Shaping a minibinder against a C-N hydrolase superfamily protein

The surface this binder covers on its target, a C-N hydrolase superfamily protein, is mostly helices and loops. At one end lie a lysine-rich helix and a threonine-bearing loop, and at the other, phenylalanines sit among charged side chains. The binder is a helical protein of 85 residues. Every structure here is a computer model, and every effect on binding is predicted from those models rather than measured.

The target sequence: MKLLGYFRSLPTVSPNGGQLYSEVKGDVDDTHIALYARDIPDPTKFDRRVVAAANRYGDVIVVSARHHDKLMNAQLKRLKEVGVIETTHTREQGFIDNYGQWMSREEAAIVAREAGQTNQVRLKNTPFKELFSEDLY

The starting binder: GLSPGMRRLAAIVAEYDALVRRFDAGEVPAAEVDAAYDELLARMRRVVREQGVDMGDFQPYKDEFDRLQGEFMDRDIERERRRRQ

In silico complex, binder last:
Amino acid sequence: MKLLGYFRSLPTVSPNGGQLYSEVKGDVDDTHIALYARDIPDPTKFDRRVVAAANRYGDVIVVSARHHDKLMNAQLKRLKEVGVIETTHTREQGFIDNYGQWMSREEAAIVAREAGQTNQVRLKNTPFKELFSEDLY
Amino acid sequence: GLSPGMRRLAAIVAEYDALVRRFDAGEVPAAEVDAAYDELLARMRRVVREQGVDMGDFQPYKDEFDRLQGEFMDRDIERERRRRQ
Repeated sequence: MKLLGYFRSLPTVSPNGGQLYSEVKGDVDDTHIALYARDIPDPTKFDRRVVAAANRYGDVIVVSARHHDKLMNAQLKRLKEVGVIETTHTREQGFIDNYGQWMSREEAAIVAREAGQTNQVRLKNTPFKELFSEDLY
Repeated sequence: GLSPGMRRLAAIVAEYDALVRRFDAGEVPAAEVDAAYDELLARMRRVVREQGVDMGDFQPYKDEFDRLQGEFMDRDIERERRRRQ
């Protein structure tokens, strides 16, 4: 988001009945309205967000709503049974973004925070460094 | 010390650890461990939410819980494979 400026309402309305505003050029106070614009998105992709929890075993990525939930464990069990992975033990835990790209917990924390995806206020407003699926839901 | 929430998490992990050990000893079937896993995981998540456990404090307990689950699954898979020999 990019701050465009601060504005005050005018006592008159537009020809269509809408509220008119003018930009504040001097000192800003709490009666003024901040106006923001979204950054212009890259036309080849959407805004980035976290979409799934994931474990990585070499070139194999196993995804679910949460790390080691029932669905993930069922996938891990089957993959080991057929020899695609050597163990069901955790190796790398992370997340997948909406472009299908692997993210570490640290990268995912930045992406989720910027996308407004965290559903809990962490204690003392300390920025968390690593994302956990419990931060999402 | 440990906060009340962290003590509850430790107890849940210990309960699961004991169950996995009983499975290893042949004292309980795999299905019992599977059912308990779902209940204990849900209970762990409820403790985190209700007690306001910081994620940095939670993660070591979740890591140990996941490690125990991996031991169980690997052992269960290996026993099933040998049974079919």

The binder's third helix supplies most of the interface, running from M55, beside target F132, to I77, beside target K80. Its second helix adds contacts through Y37, D38 and R45. Each design below is made from, and compared with, the best one so far, called the reference. At first, that is the starting binder.

Is M55N likely to make the binder stickier toward the target? Yes, it is predicted to be stickier. Methionine, at the head of the third helix, rests against target R122 and F132. Asparagine keeps F132, reaches target F128, and hydrogen bonds to target D135 and the backbone of E130, which suggests that this spot rewards a small polar group. The pose also shifts, bringing binder R67 against target H89 and breaking salt bridges to target K77 and K80. M55N joins the reference.

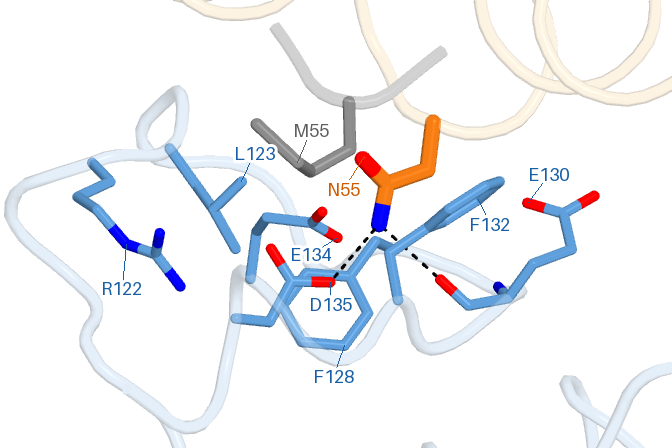
M55N, with the old side chain in gray, the new one in orange, and target residues including F128, E130, F132 and D135 in blue. Only one of the repeated predictions is pictured each time, with dashes for its possible hydrogen bonds; some don't hold up in repeat predictions, and the text doesn't count them.

Does I77Y, far along the same helix, gain or lose affinity? It is expected to lose a great deal. Isoleucine nestles against target K77, K80 and E81, whereas the tyrosine design cannot be placed on the target reliably. The ring may be too large for that space, though there are no new contacts to check this against. The reference keeps isoleucine.

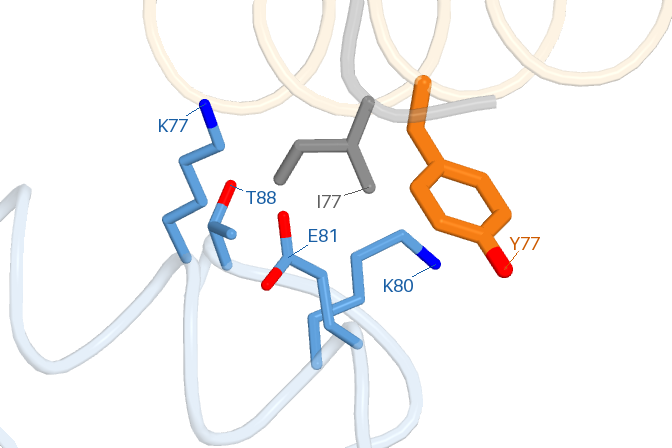
I77Y laid onto the earlier design's pose, beside target K77, K80, E81 and T88.

What is the verdict on D74L: tighter, looser or the same? Much looser, by prediction. This third-helix aspartate lies against target K80 and hydrogen bonds to target T87 and T88, including the T88 backbone. A leucine side chain can make none of those bonds, which may be why no convincing bound arrangement emerges. Aspartate stays.

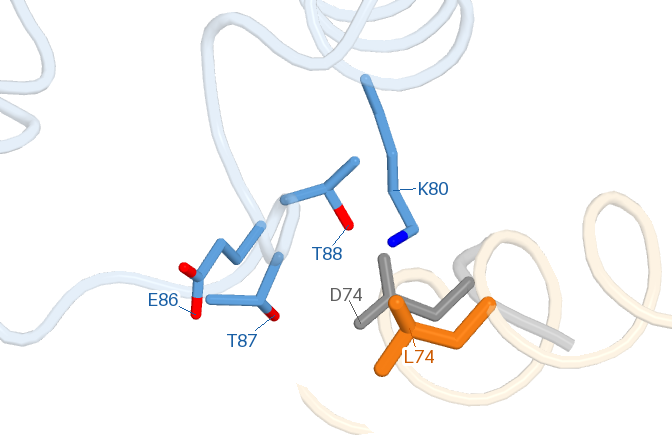
D74L beside target K80, T87 and T88.

How do N55M and F58Y together change binding? They erode it sharply in the model. The restored methionine touches target R122, F132 and D135 but gives up asparagine's hydrogen bonds. A turn along the helix, tyrosine keeps phenylalanine's contact with target F132 and adds a hydrogen bond to target E134. Undoing the earlier gain probably contributes, but the tyrosine's own effect cannot be separated out. Neither substitution is kept.

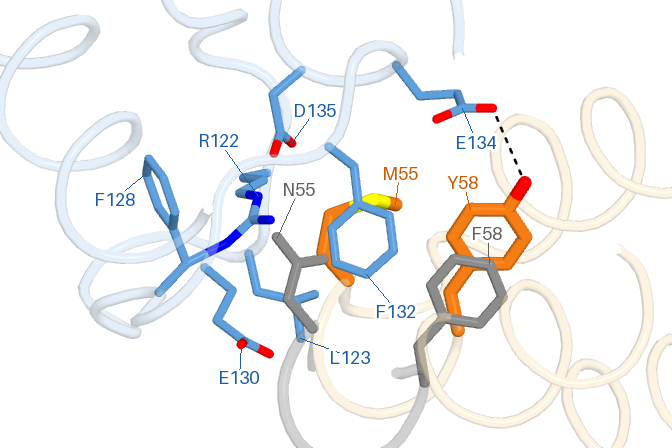
N55M and F58Y among target R122, F132, E134 and D135.

Is N55D likely to make the binder stickier? No, the prediction is far less sticky. Aspartate forms a salt bridge with target R122 and hydrogen bonds to the backbone of target K129 and E130, but loses asparagine's contacts with target F132 and D135. The pose moves, creating salt bridges elsewhere while binder Q59 and D66 lose their packing against target F132 and H68. Aspartate has asparagine's shape but lacks its hydrogen bond donor, and its charge plausibly sits badly near target D135. Asparagine remains.

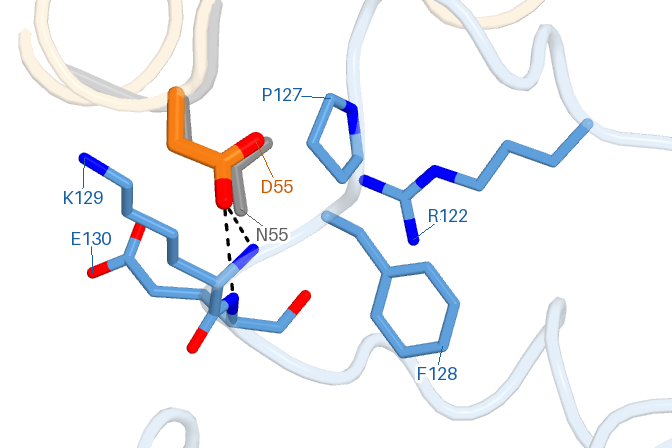
N55D, with the old binder laid onto the new pose, near target R122, F128, K129 and E130.

Does the design carrying L41N and D74Y gain or lose affinity? It is predicted to lose heavily. L41, in the second helix, has no consistent target partner in the reference, while D74 holds the target's T87 and T88. With both replaced, the model finds no dependable fit. Losing aspartate's hydrogen bonds is a reasonable suspect given D74L, although L41N may also contribute. Both are dropped.

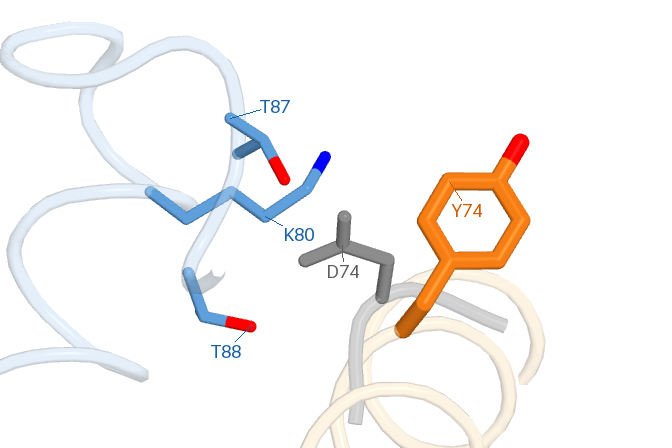
D74Y beside target K80, T87 and T88.

Is binding tighter, looser or the same with I77V? Tighter, as computed. Valine meets the same target K77, K80 and E81 as isoleucine, with one carbon fewer. Elsewhere, binder D34 and D76 gain salt bridges to target K77, and binder Y37 settles against target H68. Taken with the tyrosine result, this suggests that a compact side chain lets its neighbors seat better. I77V is carried forward.

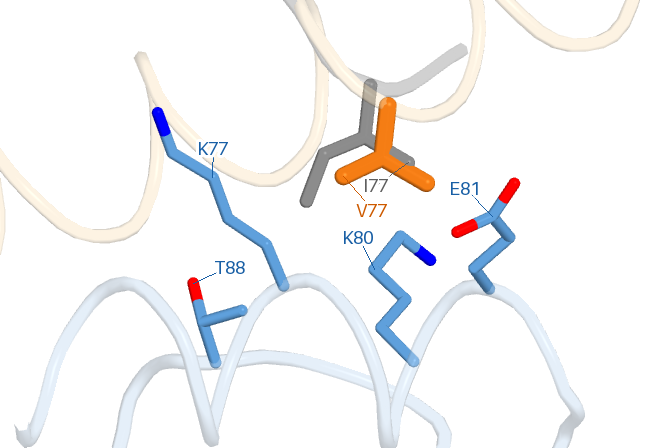
I77V beside target K77, K80, E81 and T88.

What does M73L do to binding? It is predicted to weaken it. Methionine sits on the third helix against target N73, K77 and T88, and leucine touches the same residues, while binder Q69 even gains contact with target N73. The contacts do not explain the loss, though a branched side chain may fit less comfortably than a flexible one. The reference is unchanged.

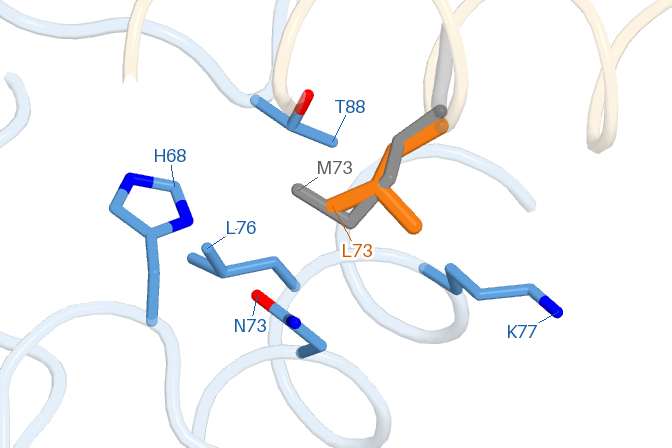
M73L among target N73, L76, K77 and T88.

Would M73Y make the binder stickier? No, it is expected to be much less sticky. Tyrosine also meets target N73, K77 and T88, so again the partners give no explanation. With both a branch and a ring faring worse, the site seems to prefer methionine's slim, adaptable chain, and methionine stays.

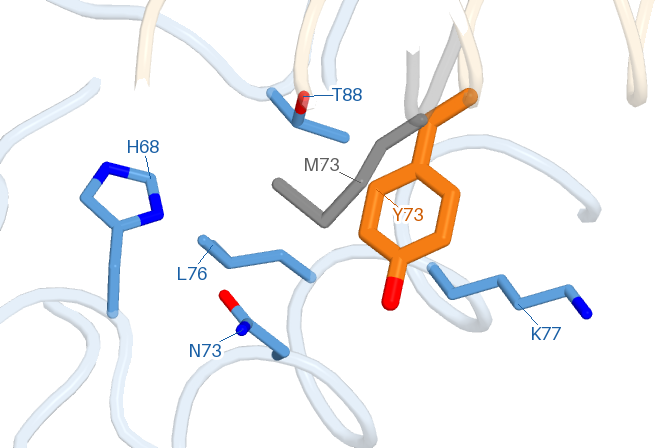
M73Y among target N73, L76, K77 and T88.

Do Y37N and Q69N together gain or lose affinity? They are predicted to gain it. On the second helix, Y37 leans on target H68, and its replacement hydrogen bonds to target N73. On the third, Q69 only grazes target H68 and N73, while the shorter asparagine hydrogen bonds to both. Other contacts rearrange: binder Q59 gains a hydrogen bond to target E130, for instance, and binder D38 loses its salt bridge to target K70. Short amides appear to suit this polar patch, but neither substitution can be credited alone. Both enter the reference.

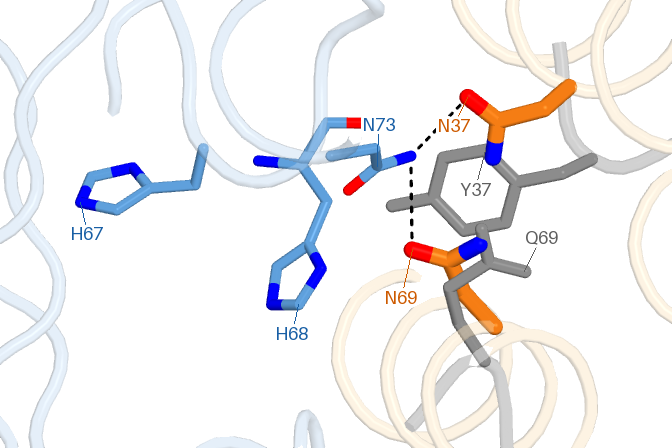
Y37N and Q69N beside target H67, H68 and N73.

Does G70A leave binding tighter, looser or the same? Tighter in the model. Glycine offers only a backbone hydrogen bond to target T88. Alanine keeps it and sets a methyl group against target T88 and H89, although binder N37 loses its bond to target N73. The methyl probably fills a small gap, and alanine's greater helix preference may also steady the third helix. G70A is kept.

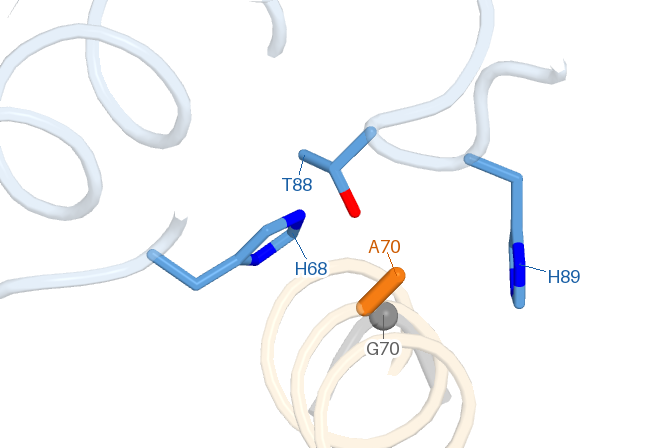
G70A beside target H68, T88 and H89.

How does D54S change binding? It leaves predicted binding about as it is. Aspartate, in the loop before the third helix, merely brushes target R122, and serine makes similarly faint contact with target R122 and T126. Neither seems engaged enough to matter much, and the reference keeps D54.

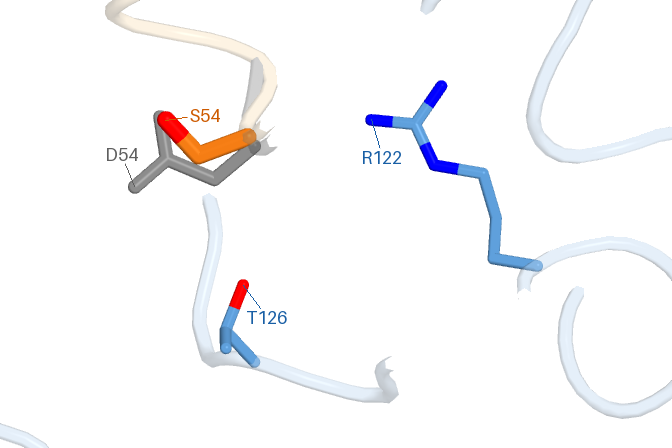
D54S near target R122 and T126.

Is R21A likely to make the binder stickier? No, its computed affinity is essentially unchanged. This position is in the first helix, and neither arginine nor alanine has lasting contact with the target, which probably explains the indifference. The substitution is not adopted.

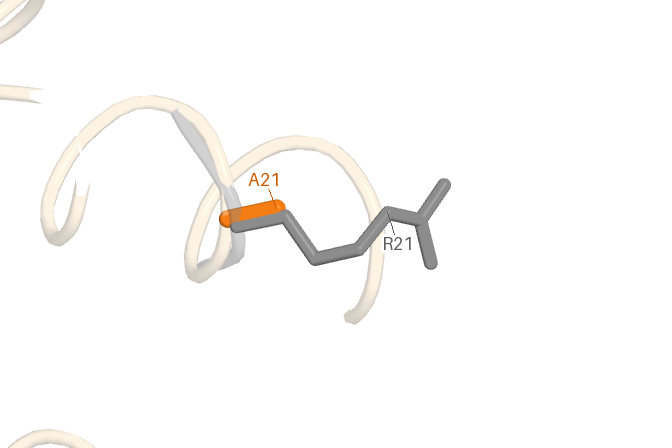
R21A, with no target residue close enough to be drawn.

Does L41M gain or lose affinity? Likely neither, as predicted affinity holds. In the current reference, this second-helix leucine rests on target D69. Methionine keeps that contact and extends to target H68, but the extra reach brings no evident benefit. Leucine stays.

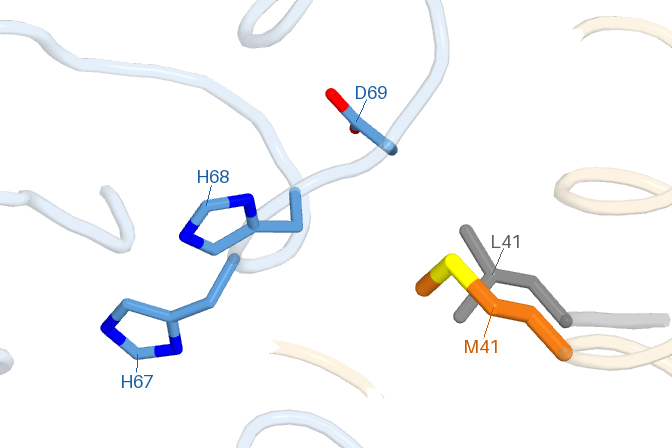
L41M beside target H67, H68 and D69.

Tighter, looser or the same with A70L? The prediction is looser. Leucine retains alanine's backbone hydrogen bond and its contacts with target T88 and H89, and also reaches target H68. Binder D38 and R45 gain salt bridges, but binder N55 loses its hold on target R122 and F128, and binder L41 leaves target D69. The larger side chain may nudge the binder out of its best seating, where a methyl fits without disturbance. The reference keeps alanine.

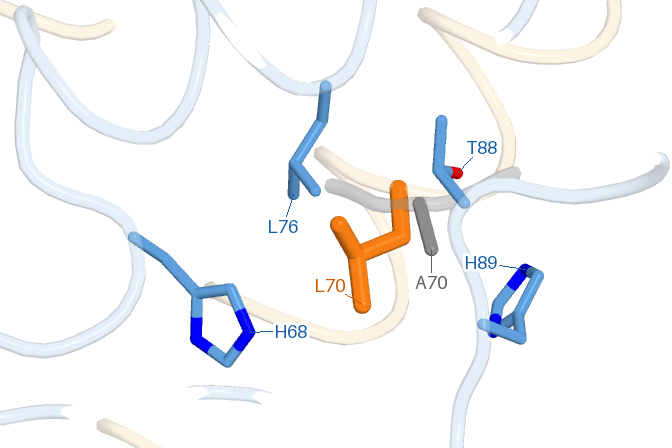
A70L among target H68, L76, T88 and H89.

What does V53W do to binding? It erodes it, according to the model. Valine, in the loop before the third helix, hydrogen bonds through its backbone to target R122. Tryptophan loses that bond and hardly meets the arginine, and binder L41 slips off target D69. The bulky ring may reshape the loop, costing a contact that the side chain never made itself. Valine remains.

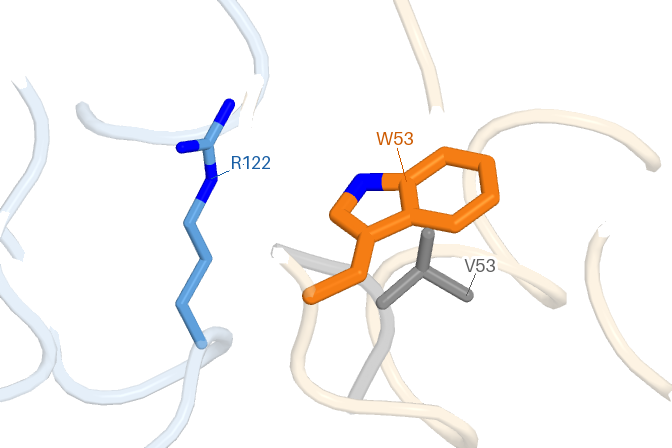
V53W near target R122.

The best design overall is the one reached with G70A. It carries Y37N, M55N, Q69N, G70A and I77V, has a confidently modelled interface, and is predicted to bind far better than the starting binder.

Its sequence: GLSPGMRRLAAIVAEYDALVRRFDAGEVPAAEVDAANDELLARMRRVVREQGVDNGDFQPYKDEFDRLNAEFMDRDVERERRRRQ

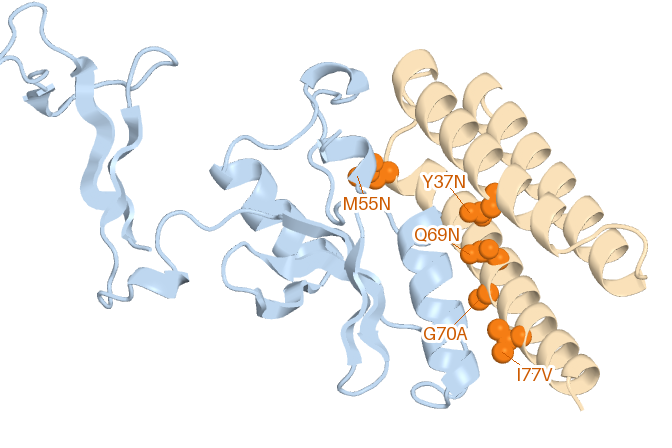
The whole final complex, with the target in pale blue, the binder in pale orange, and side chains that differ from the start as orange spheres.

For this target, the predictions favor a long helix with short polar side chains at its anchor points. Binder N55 bonds to target R122, D135 and the E130 backbone while lying against F128 and F132, and binder D74 grips target T87 and T88. Between them, asparagines at binder positions 37 and 69, favored as a pair, engage the patch around target H68 and N73.

The nonpolar positions do best when closely sized: alanine at binder position 70, flexible methionine at 73 and compact valine at 77. The predictions argue against a negative charge at 55, leucine in place of the aspartate at 74 (and probably tyrosine too), leucine at 70 or 73, and large rings at 53, 73 or 77. The substitutions tried alone at 21, 41 and 54 make little difference. On this surface, the models reward well-placed hydrogen bonds and a close fit more than added bulk.